# Mutational analysis of a minibinder against phosphopantetheine adenylyltransferase

Target, phosphopantetheine adenylyltransferase: MKGSVAVYPGSFDPITNGHVDIISRASKVFDKLVVLIAVNSEKKGLFTLNERCELIREVFKDCPNIEVDSFEGLLVEYLKKRDIPVVIRRLRAVSDFEYEFQMALMNRRIYSGVETFFMASSENCSYISSRIVKEIFNLGASISDLAPEAVVTAMNKKFAGPK

Starting binder: SKEEREKLEKKLEKKFKKTAKKLAKAIKNGASEKVIKKLFKKGGKVLEKIFKNGFQIIIRINFDEFLSDDDN

Predicted starting complex, target first:
Amino acid sequence: MKGSVAVYPGSFDPITNGHVDIISRASKVFDKLVVLIAVNSEKKGLFTLNERCELIREVFKDCPNIEVDSFEGLLVEYLKKRDIPVVIRRLRAVSDFEYEFQMALMNRRIYSGVETFFMASSENCSYISSRIVKEIFNLGASISDLAPEAVVTAMNKKFAGPK
Amino acid sequence: SKEEREKLEKKLEKKFKKTAKKLAKAIKNGASEKVIKKLFKKGGKVLEKIFKNGFQIIIRINFDEFLSDDDN
């Protein structure tokens, strides 16, 4: 997309190989990709906002067109304020489709400058989520195939090794 | 074959885009819940085939038929 900026929103707590799949593929299509951390003050995350930002920056340190930001509140207001024309949504399963499609229509009605791009998960990443990574780690099993090395290191340090 | 996979990928992408366009129009025009659910089911079947084949598709949803300025 010529001269285009896209946003990929999520919690990224932590960032997983499922997220990396989408980010890597989207970064090849758009001139600039903002990995946008959605802040929910009602939920206590595994990693702080600063920790999540640092992990994402480390994972993509060699990718100058990938930036990290955060927001609280409505995604469409973030996009409108910054004149960002594209939001990327991952589709992992048929159950995602109805919700994501309706959200795309609602966002377009609020900010007519936005378009939603759906990206189907790669076959080997379709089952990966932050929740599954956390569950496997808590059971004492390896997460090396599920998350970037920076995340594996950070989880081990944060929790003083496997428990 | 590689050529057969590429043909299938393009076919599924076209079907998904067509179904998404019909779905957007149906929602805008206030179609019945039954019609909208049927279209979501149809789109879901296309997505299921995309997932099963491991296609890495990026699909732009074009909402030109939504005139949000006119609706506001």
């Amino acid at each position: 997309m010529k001269g285009s900026v896209a946003v990929y929103p999520g919690s990224f707590d932590p960032i997983t190989n499922g997220h990396v799949d989408i980010i890597s593929r989207a970064s090849k299509v758009f001139d600039k990709l903002v990995v946008l951390i959605a802040v929910n003050s009602e939920k206590k995350g595994l990693f702080t906002l600063n920790e999540r930002c640092e992990l994402i920056r480390e994972v993509f340190k060699d990718c100058p067109n990938i930036e990290v930001d955060s927001f609280e509140g409505l995604l469409v207001e973030y996009l409108k304020k910054r004149d960002i024309p594209v939001v990327i949504r991952r589709l992992r399963a048929v159950s995602d489709f109805e919700y994501e499609f309706q959200m795309a229509l609602m966002n377009r009605r609020i900010y007519s400058g936005v378009e939603t791009f759906f990206m189907a998960s790669s076959e080997n990443c379709s089952y990966i989520s932050s929740r599954i990574v956390k569950e496997i780690f808590n059971l004492g099993a390896s997460i090396s195939d599920l998350a970037p090395e920076a995340v594996v290191t950070a989880m081990n340090k944060k929790f003083a090794g496997p428990k | 074959s590689k050529e057969e996979r590429e043909k299938l990928e393009k076919k599924l992408e076209k079907k998904f885009k067509k179904t998404a366009k019909k779905l957007a129009k149906a929602i805008k025009n206030g179609a019945s819940e039954k019609v909208i659910k049927k279209l979501f089911k149809k789109g879901g079947k296309v997505l299921e085939k995309i997932f099963k084949n491991g296609f890495q598709i990026i699909i732009r949803i074009n909402f030109d038929e939504f005139l949000s300025d006119d609706d506001n």

All structures here are predicted, and every binding outcome is computed from them rather than measured.

## The binder strand and its neighboring helices

The first mutant carries F51A+R60H. In the starting binder, which is the initial reference, Phe51 rests against target Leu91, Arg92, Ala93 and Ala120, while Arg60 forms a salt bridge with target Glu115 and touches Phe117. Predicted binding is weaker, and both mutations are dropped. Binder His60 still hydrogen-bonds to Glu115, but Ala51 only grazes the target, and binder Ile57 loses its backbone hydrogen bond to Ala120. Lost packing at position 51 is a plausible cause, though the missing salt bridge may contribute.

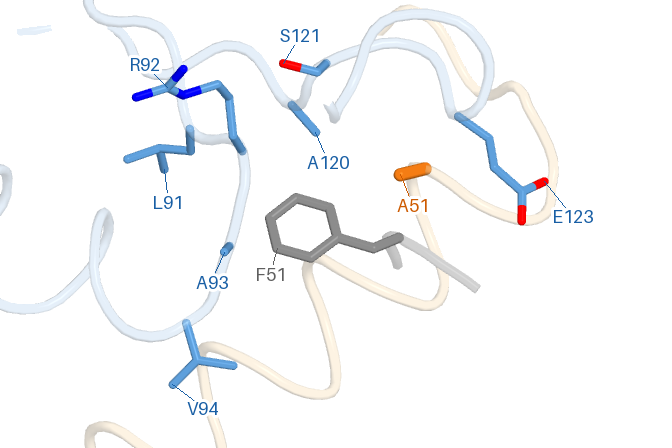
F51A among target residues including Leu91, Arg92, Ala93 and Ala120, with the old side chain gray, the new one orange and the target blue. Here and below, any dashes link polar atoms that lie close in one sampled model; the discussion ignores those that don't recur across predictions.

In A20L+Q56E, the residues replaced are binder Ala20, which touches target Phe101, and binder Gln56, which lies against target Arg25 and hydrogen-bonds to Ser122. This mutant is predicted to bind far more tightly and becomes the reference. Leu20 reaches target Phe97 as well as Phe101, probably filling hydrophobic space that alanine leaves open. Glu56 adds a salt bridge to Arg25 but sits near the like charge of target Asp21. This comparison alone cannot divide the credit.

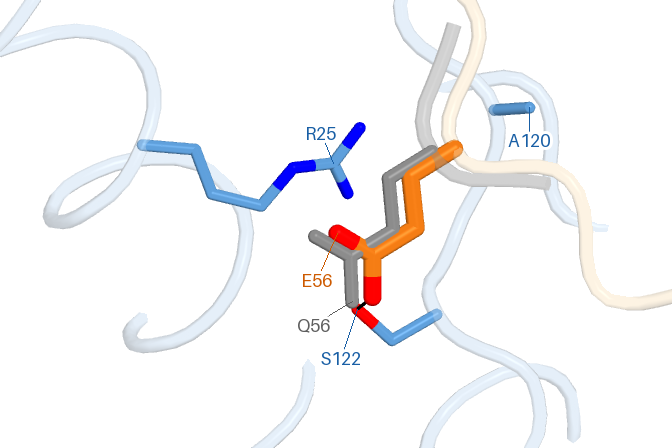
Q56E beside target Arg25, Ala120 and Ser122.

I57V+I61V shortens the residues flanking the binder strand. Their backbones hydrogen-bond to target Ala120 and Thr116, respectively, and Ile61 also leans on target Thr116 and Phe118. The pair is predicted to boost binding and is carried into the reference alongside A20L+Q56E. Both valines keep the same contacts, which leaves the gain unexplained.

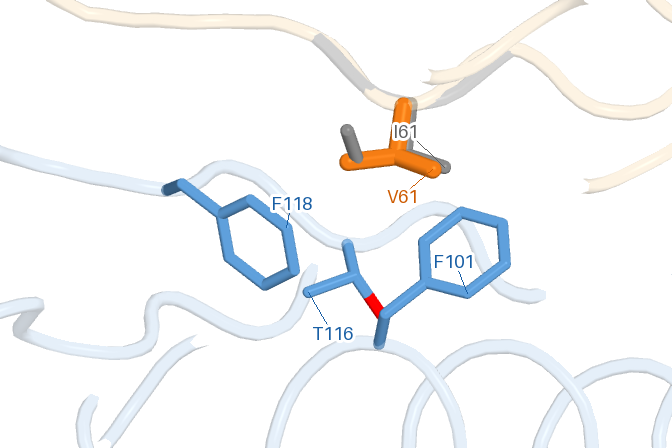
I61V with target Phe101, Thr116 and Phe118.

## The helical face opposite target Leu91 to Phe101

F16Y+F40T alters binder Phe16, which contacts target Phe97, and binder Phe40, which covers target Phe97, Glu98 and Phe101. The mutant comes out far behind in the prediction and is discarded. It cannot be placed reliably on the target, so its contacts are unknown. Adding hydroxyl groups and removing a ring may disrupt this aromatic cluster.

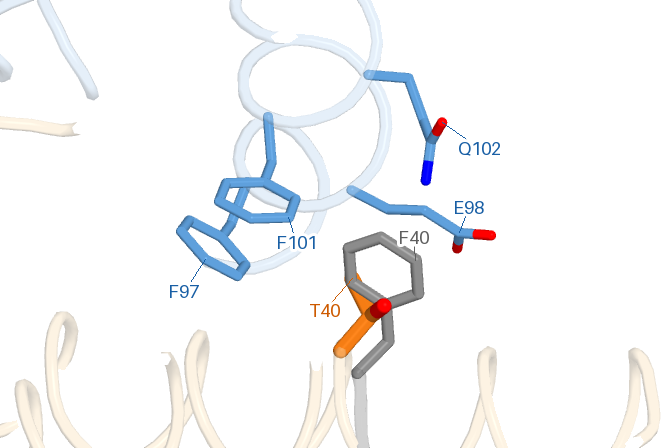
F40T near target Phe97, Glu98, Phe101 and Gln102.

F40Y+E48Q changes the same Phe40 together with binder Glu48, which brushes target Val94. Predicted binding is essentially unchanged, and the reference stays. Tyr40 retains the contacts of phenylalanine, and Gln48 settles against Val94. Position 40 appears to accept a hydroxyl when the ring is preserved.

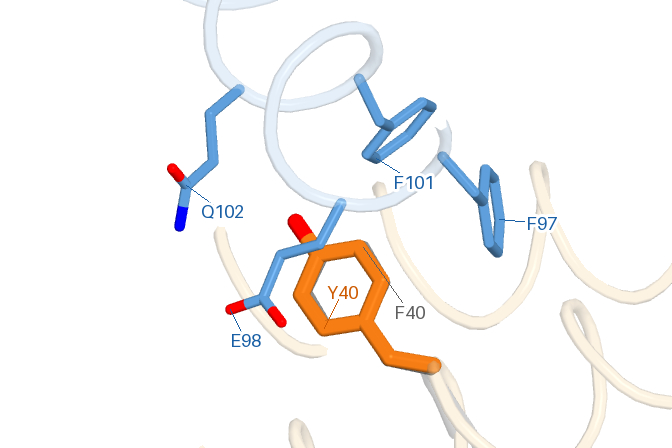
F40Y with target Phe97, Glu98, Phe101 and Gln102.

L23M+L47F replaces two binder leucines: Leu23, against target Phe97 and Phe101, and Leu47, against target Leu91 and Phe97. Predicted binding is much weaker, so both leucines remain. Met23 keeps the same partners, but Phe47 leaves Phe97 and takes up target Leu91, Ala93 and Ala120, all of which binder Phe51 loses. The added ring seems to crowd its neighbor out of place, although an effect of methionine is not excluded.

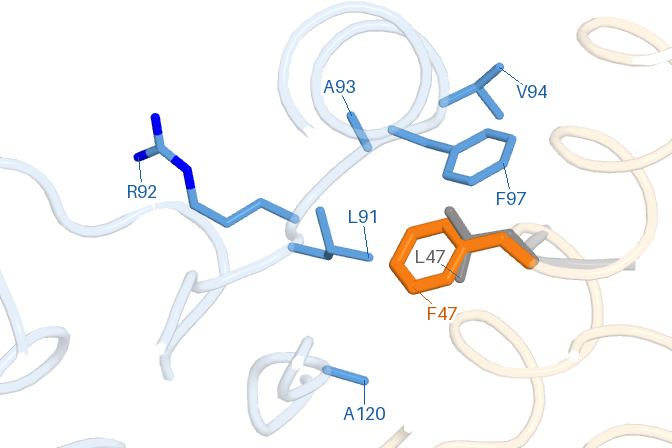
L47F amid target Leu91 to Val94, Phe97 and Ala120.

## The rim and the loop leading into the strand

E48L+F55Y involves binder Glu48 and Phe55, which make only glancing contact with target Val94 and Ala120, respectively. The combination is predicted to diminish binding sharply and is not kept. Leu48 now rests on Val94, while Tyr55 skims target Ala120 and Ser121. These small differences do not account for the loss.

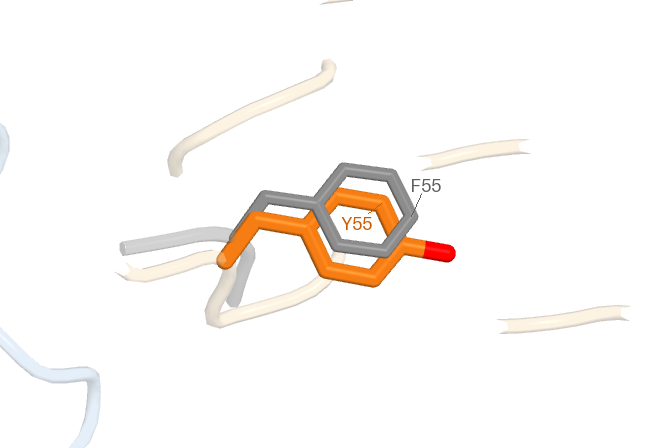
F55Y, with no target residue near enough to be drawn.

E56Q+D69E reverts binder Glu56, the salt-bridge partner of target Arg25, and lengthens binder Asp69, which has no lasting target contact. The mutant comes out about level in the prediction, leaving the reference as it is. Gln56 gives up the salt bridge but keeps the hydrogen bond to target Ser122, and Glu69 stays unengaged. Repulsion from target Asp21 may offset the value of the bridge. By inference, A20L supplies most of the earlier gain from A20L+Q56E.

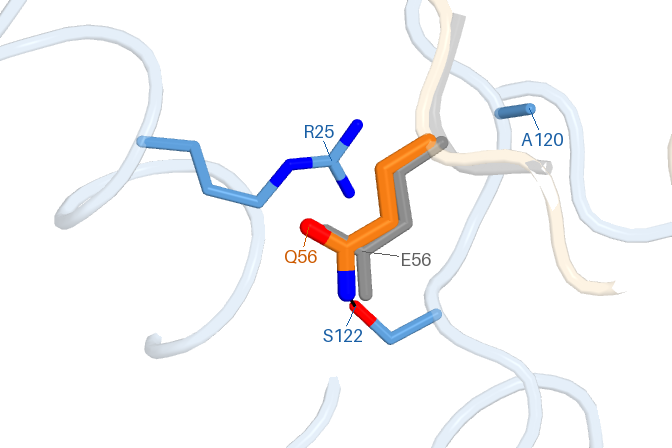
E56Q next to target Arg25, Ala120 and Ser122.

V57M+R60M puts methionine in place of binder Val57, backbone-bonded to target Ala120, and binder Arg60, paired with target Glu115. This design is predicted to bind far more weakly and is set aside. The backbone bond survives, and Met60 lies along target Glu115 and Phe117 without a salt bridge. Both mutants lacking Arg60 fall behind, which suggests that the charge pair matters, but each carries a second mutation.

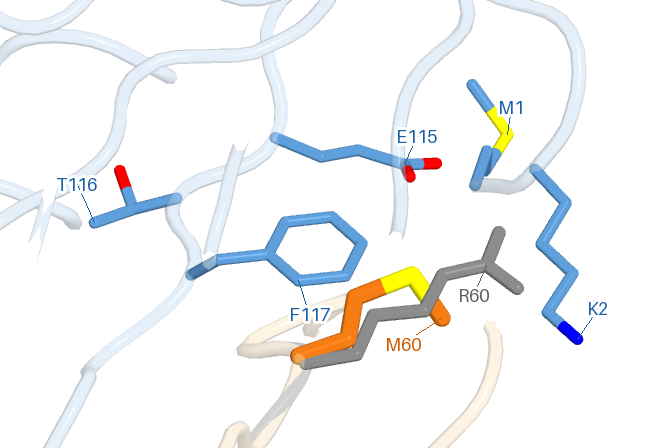
R60M with target residues including Glu115, Thr116 and Phe117.

## The hydrophobic center and its borders

F51L+E56Q combines the reversion of Glu56, beside target Arg25, with a change to binder Phe51, which spans target Leu91 to Val94 and Ala120. Predicted binding holds about steady, and the reference is retained. Gln56 again lacks the salt bridge. Leu51 keeps target Arg92, Ala93 and Ala120, while binder Phe16, Leu20 and Glu48 gain contact with target Leu91, Phe118 and Val94, respectively. A medium-sized hydrophobic residue seems sufficient at position 51, perhaps because its neighbors cover the vacated surface.

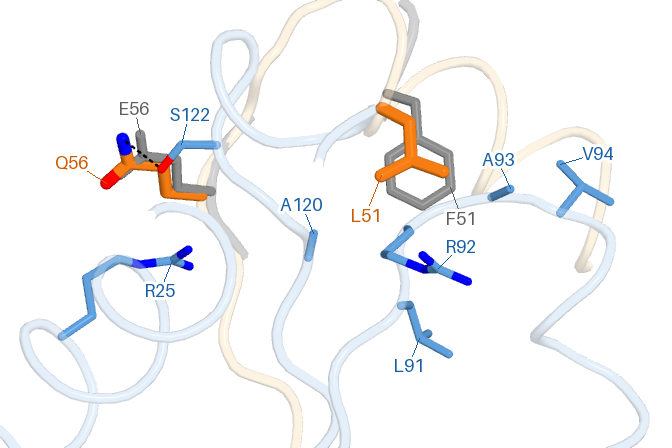
F51L+E56Q with target Arg25, Leu91 to Val94, Ala120 and Ser122.

L20F+I59V enlarges binder Leu20, which meets target Phe97 and Phe101, and trims binder Ile59, whose backbone pairs with target Phe118. The mutant comes out well behind in the prediction, and neither mutation is adopted. Val59 preserves the backbone bond and Phe20 extends to Phe118, but binder Val61 loses its packing against target Thr116. A ring at position 20 may be too bulky for the strand to sit closely.

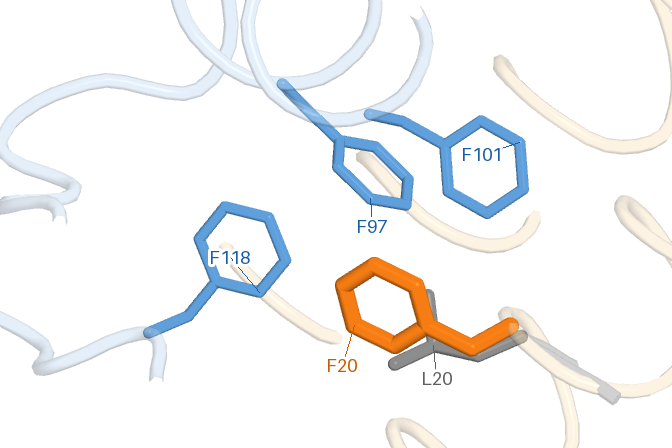
L20F facing target Phe97, Phe101 and Phe118.

L23Y+F51Y introduces tyrosine at binder Leu23, next to target Phe97 and Phe101, and at binder Phe51, over target Leu91 to Val94 and Ala120. Predicted binding is far weaker, and the reference stands. No dependable bound arrangement emerges. Either site might lack room or a hydrogen-bond partner for tyrosine.

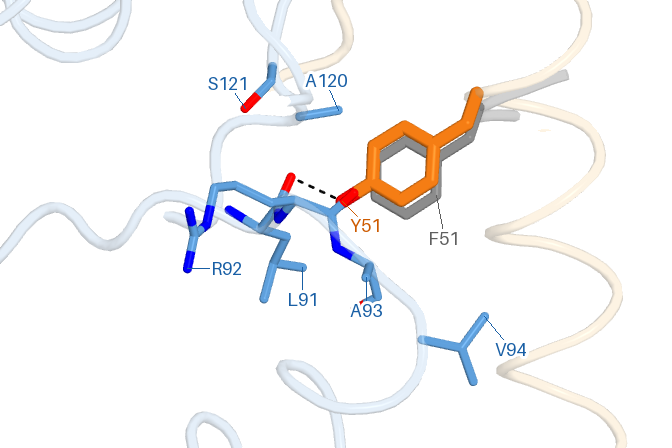
F51Y near target Leu91 to Val94, Ala120 and Ser121.

L20Y+F51V changes binder Leu20, against target Phe97 and Phe101, and binder Phe51, against the target patch around Ala93. The pair is predicted to diminish binding greatly and is rejected. The binder's placement is too uncertain to read contacts from. Excess bulk at position 20 would agree with the Phe20 mutant, and too little reach at position 51 with the Ala51 mutant.

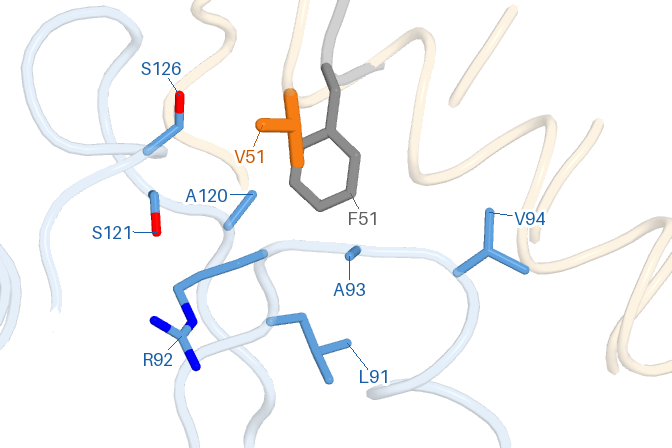
F51V with target residues including Leu91 to Val94 and Ala120.

I59V+F63L repeats the strand mutation opposite target Phe118 and replaces binder Phe63, which nestles among target Phe101, Ala104, Leu105 and Arg108. Predicted binding is about the same, so the reference is unchanged. Both new residues maintain the old contacts. Binder Phe16 and Leu20 pick up target Leu91 and Phe118, respectively, and binder Asp64 approaches the like charge of target Glu115. Tolerance of I59V here points to L20F as the likelier source of the loss in L20F+I59V.

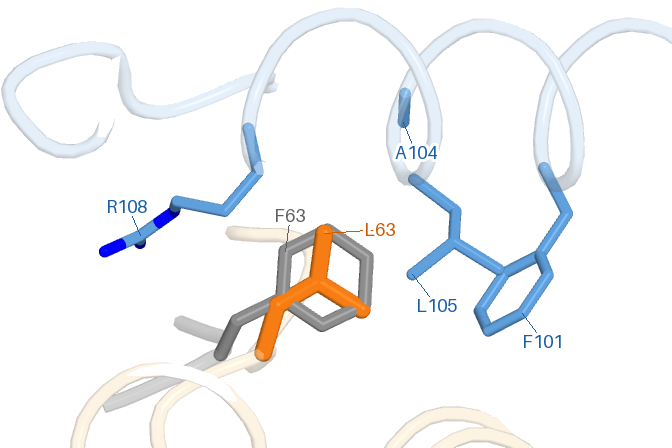
F63L among target Phe101, Ala104, Leu105 and Arg108.

L20V+V61I shortens binder Leu20, in contact with target Phe97 and Phe101, and restores isoleucine at binder Val61, in contact with target Thr116 and Phe118. The mutant is predicted to bind much more weakly and is not carried forward. Its contact partners are unchanged and offer no explanation. Valine may underfill position 20, as alanine seems to, and V61I may undo some of the gain from I57V+I61V.

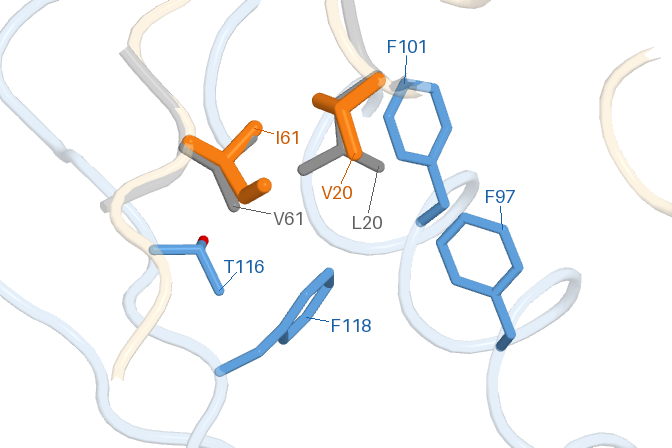
L20V+V61I with target Phe97, Phe101, Thr116 and Phe118.

L23Y+D64H replaces binder Leu23, which adjoins target Phe97 and Phe101, and binder Asp64, which forms a salt bridge with target Arg108. It comes out far behind in the prediction and is dropped. As with L23Y+F51Y, the complex cannot be modelled with confidence. The shared tyrosine is therefore suspect, though removing the charge at position 64 could also contribute.

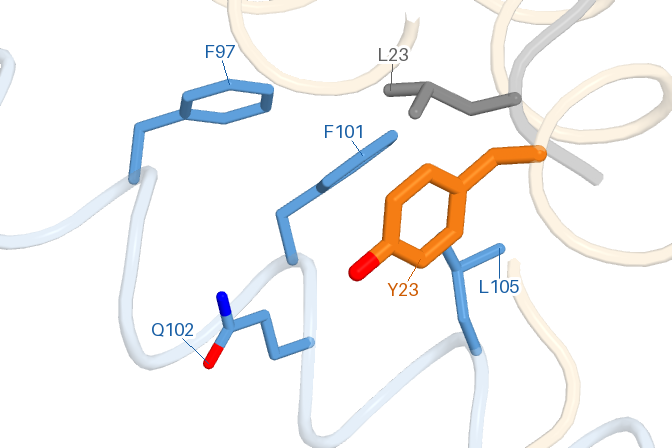
L23Y beside target Phe97, Phe101, Gln102 and Leu105.

## The interface as a whole

The best design overall carries A20L+Q56E+I57V+I61V. Its interface is confidently modelled, and its predicted binding is far stronger than that of the starting binder.

Final binder: SKEEREKLEKKLEKKFKKTLKKLAKAIKNGASEKVIKKLFKKGGKVLEKIFKNGFEVIIRVNFDEFLSDDDN

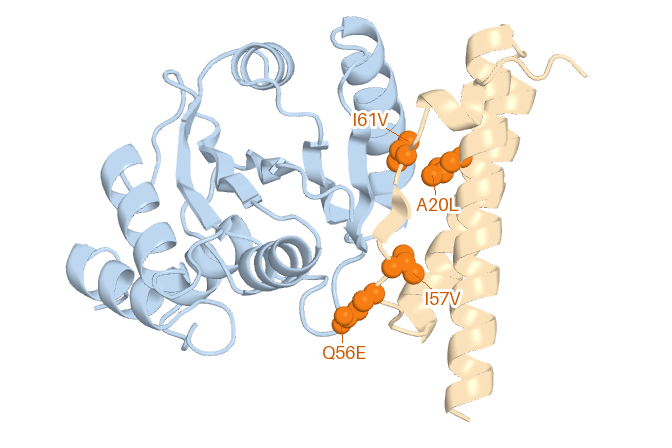
The final complex, with the target pale blue, the binder pale orange and side chains that differ from the start as orange spheres.

The predictions favor a closely fitted hydrophobic surface around target Phe97 and Phe101, supplied by binder Phe16, Leu20, Leu23, Ile27, Phe40 and Leu47. Size appears decisive at position 20, where designs with leucine outperform those with smaller or aromatic residues. Leucine is also favored at 23 and 47, and phenylalanine or tyrosine at 40. On either side, phenylalanine or leucine serves at binder position 51, near target Ala93, and at 63, near target Leu105.

The favored designs also pair the backbone of binder residues 57, 59 and 61 with target Ala120, Phe118 and Thr116, using valine at 57 and 61 and isoleucine or valine at 59. In the final model, binder Lys37, Arg60 and Asp64 form salt bridges with target Glu98, Glu115 and Arg108, respectively, although none is tested in isolation. Binder position 56 accepts glutamate or glutamine.

Because the mutations come in pairs, individual liabilities are inferred. The predictions argue against aromatic rings at binder positions 20, 23 and 47, small side chains at 20, 40 and 51, and loss of Arg60. A larger residue that reaches more of the target is no advantage if it unseats its neighbors.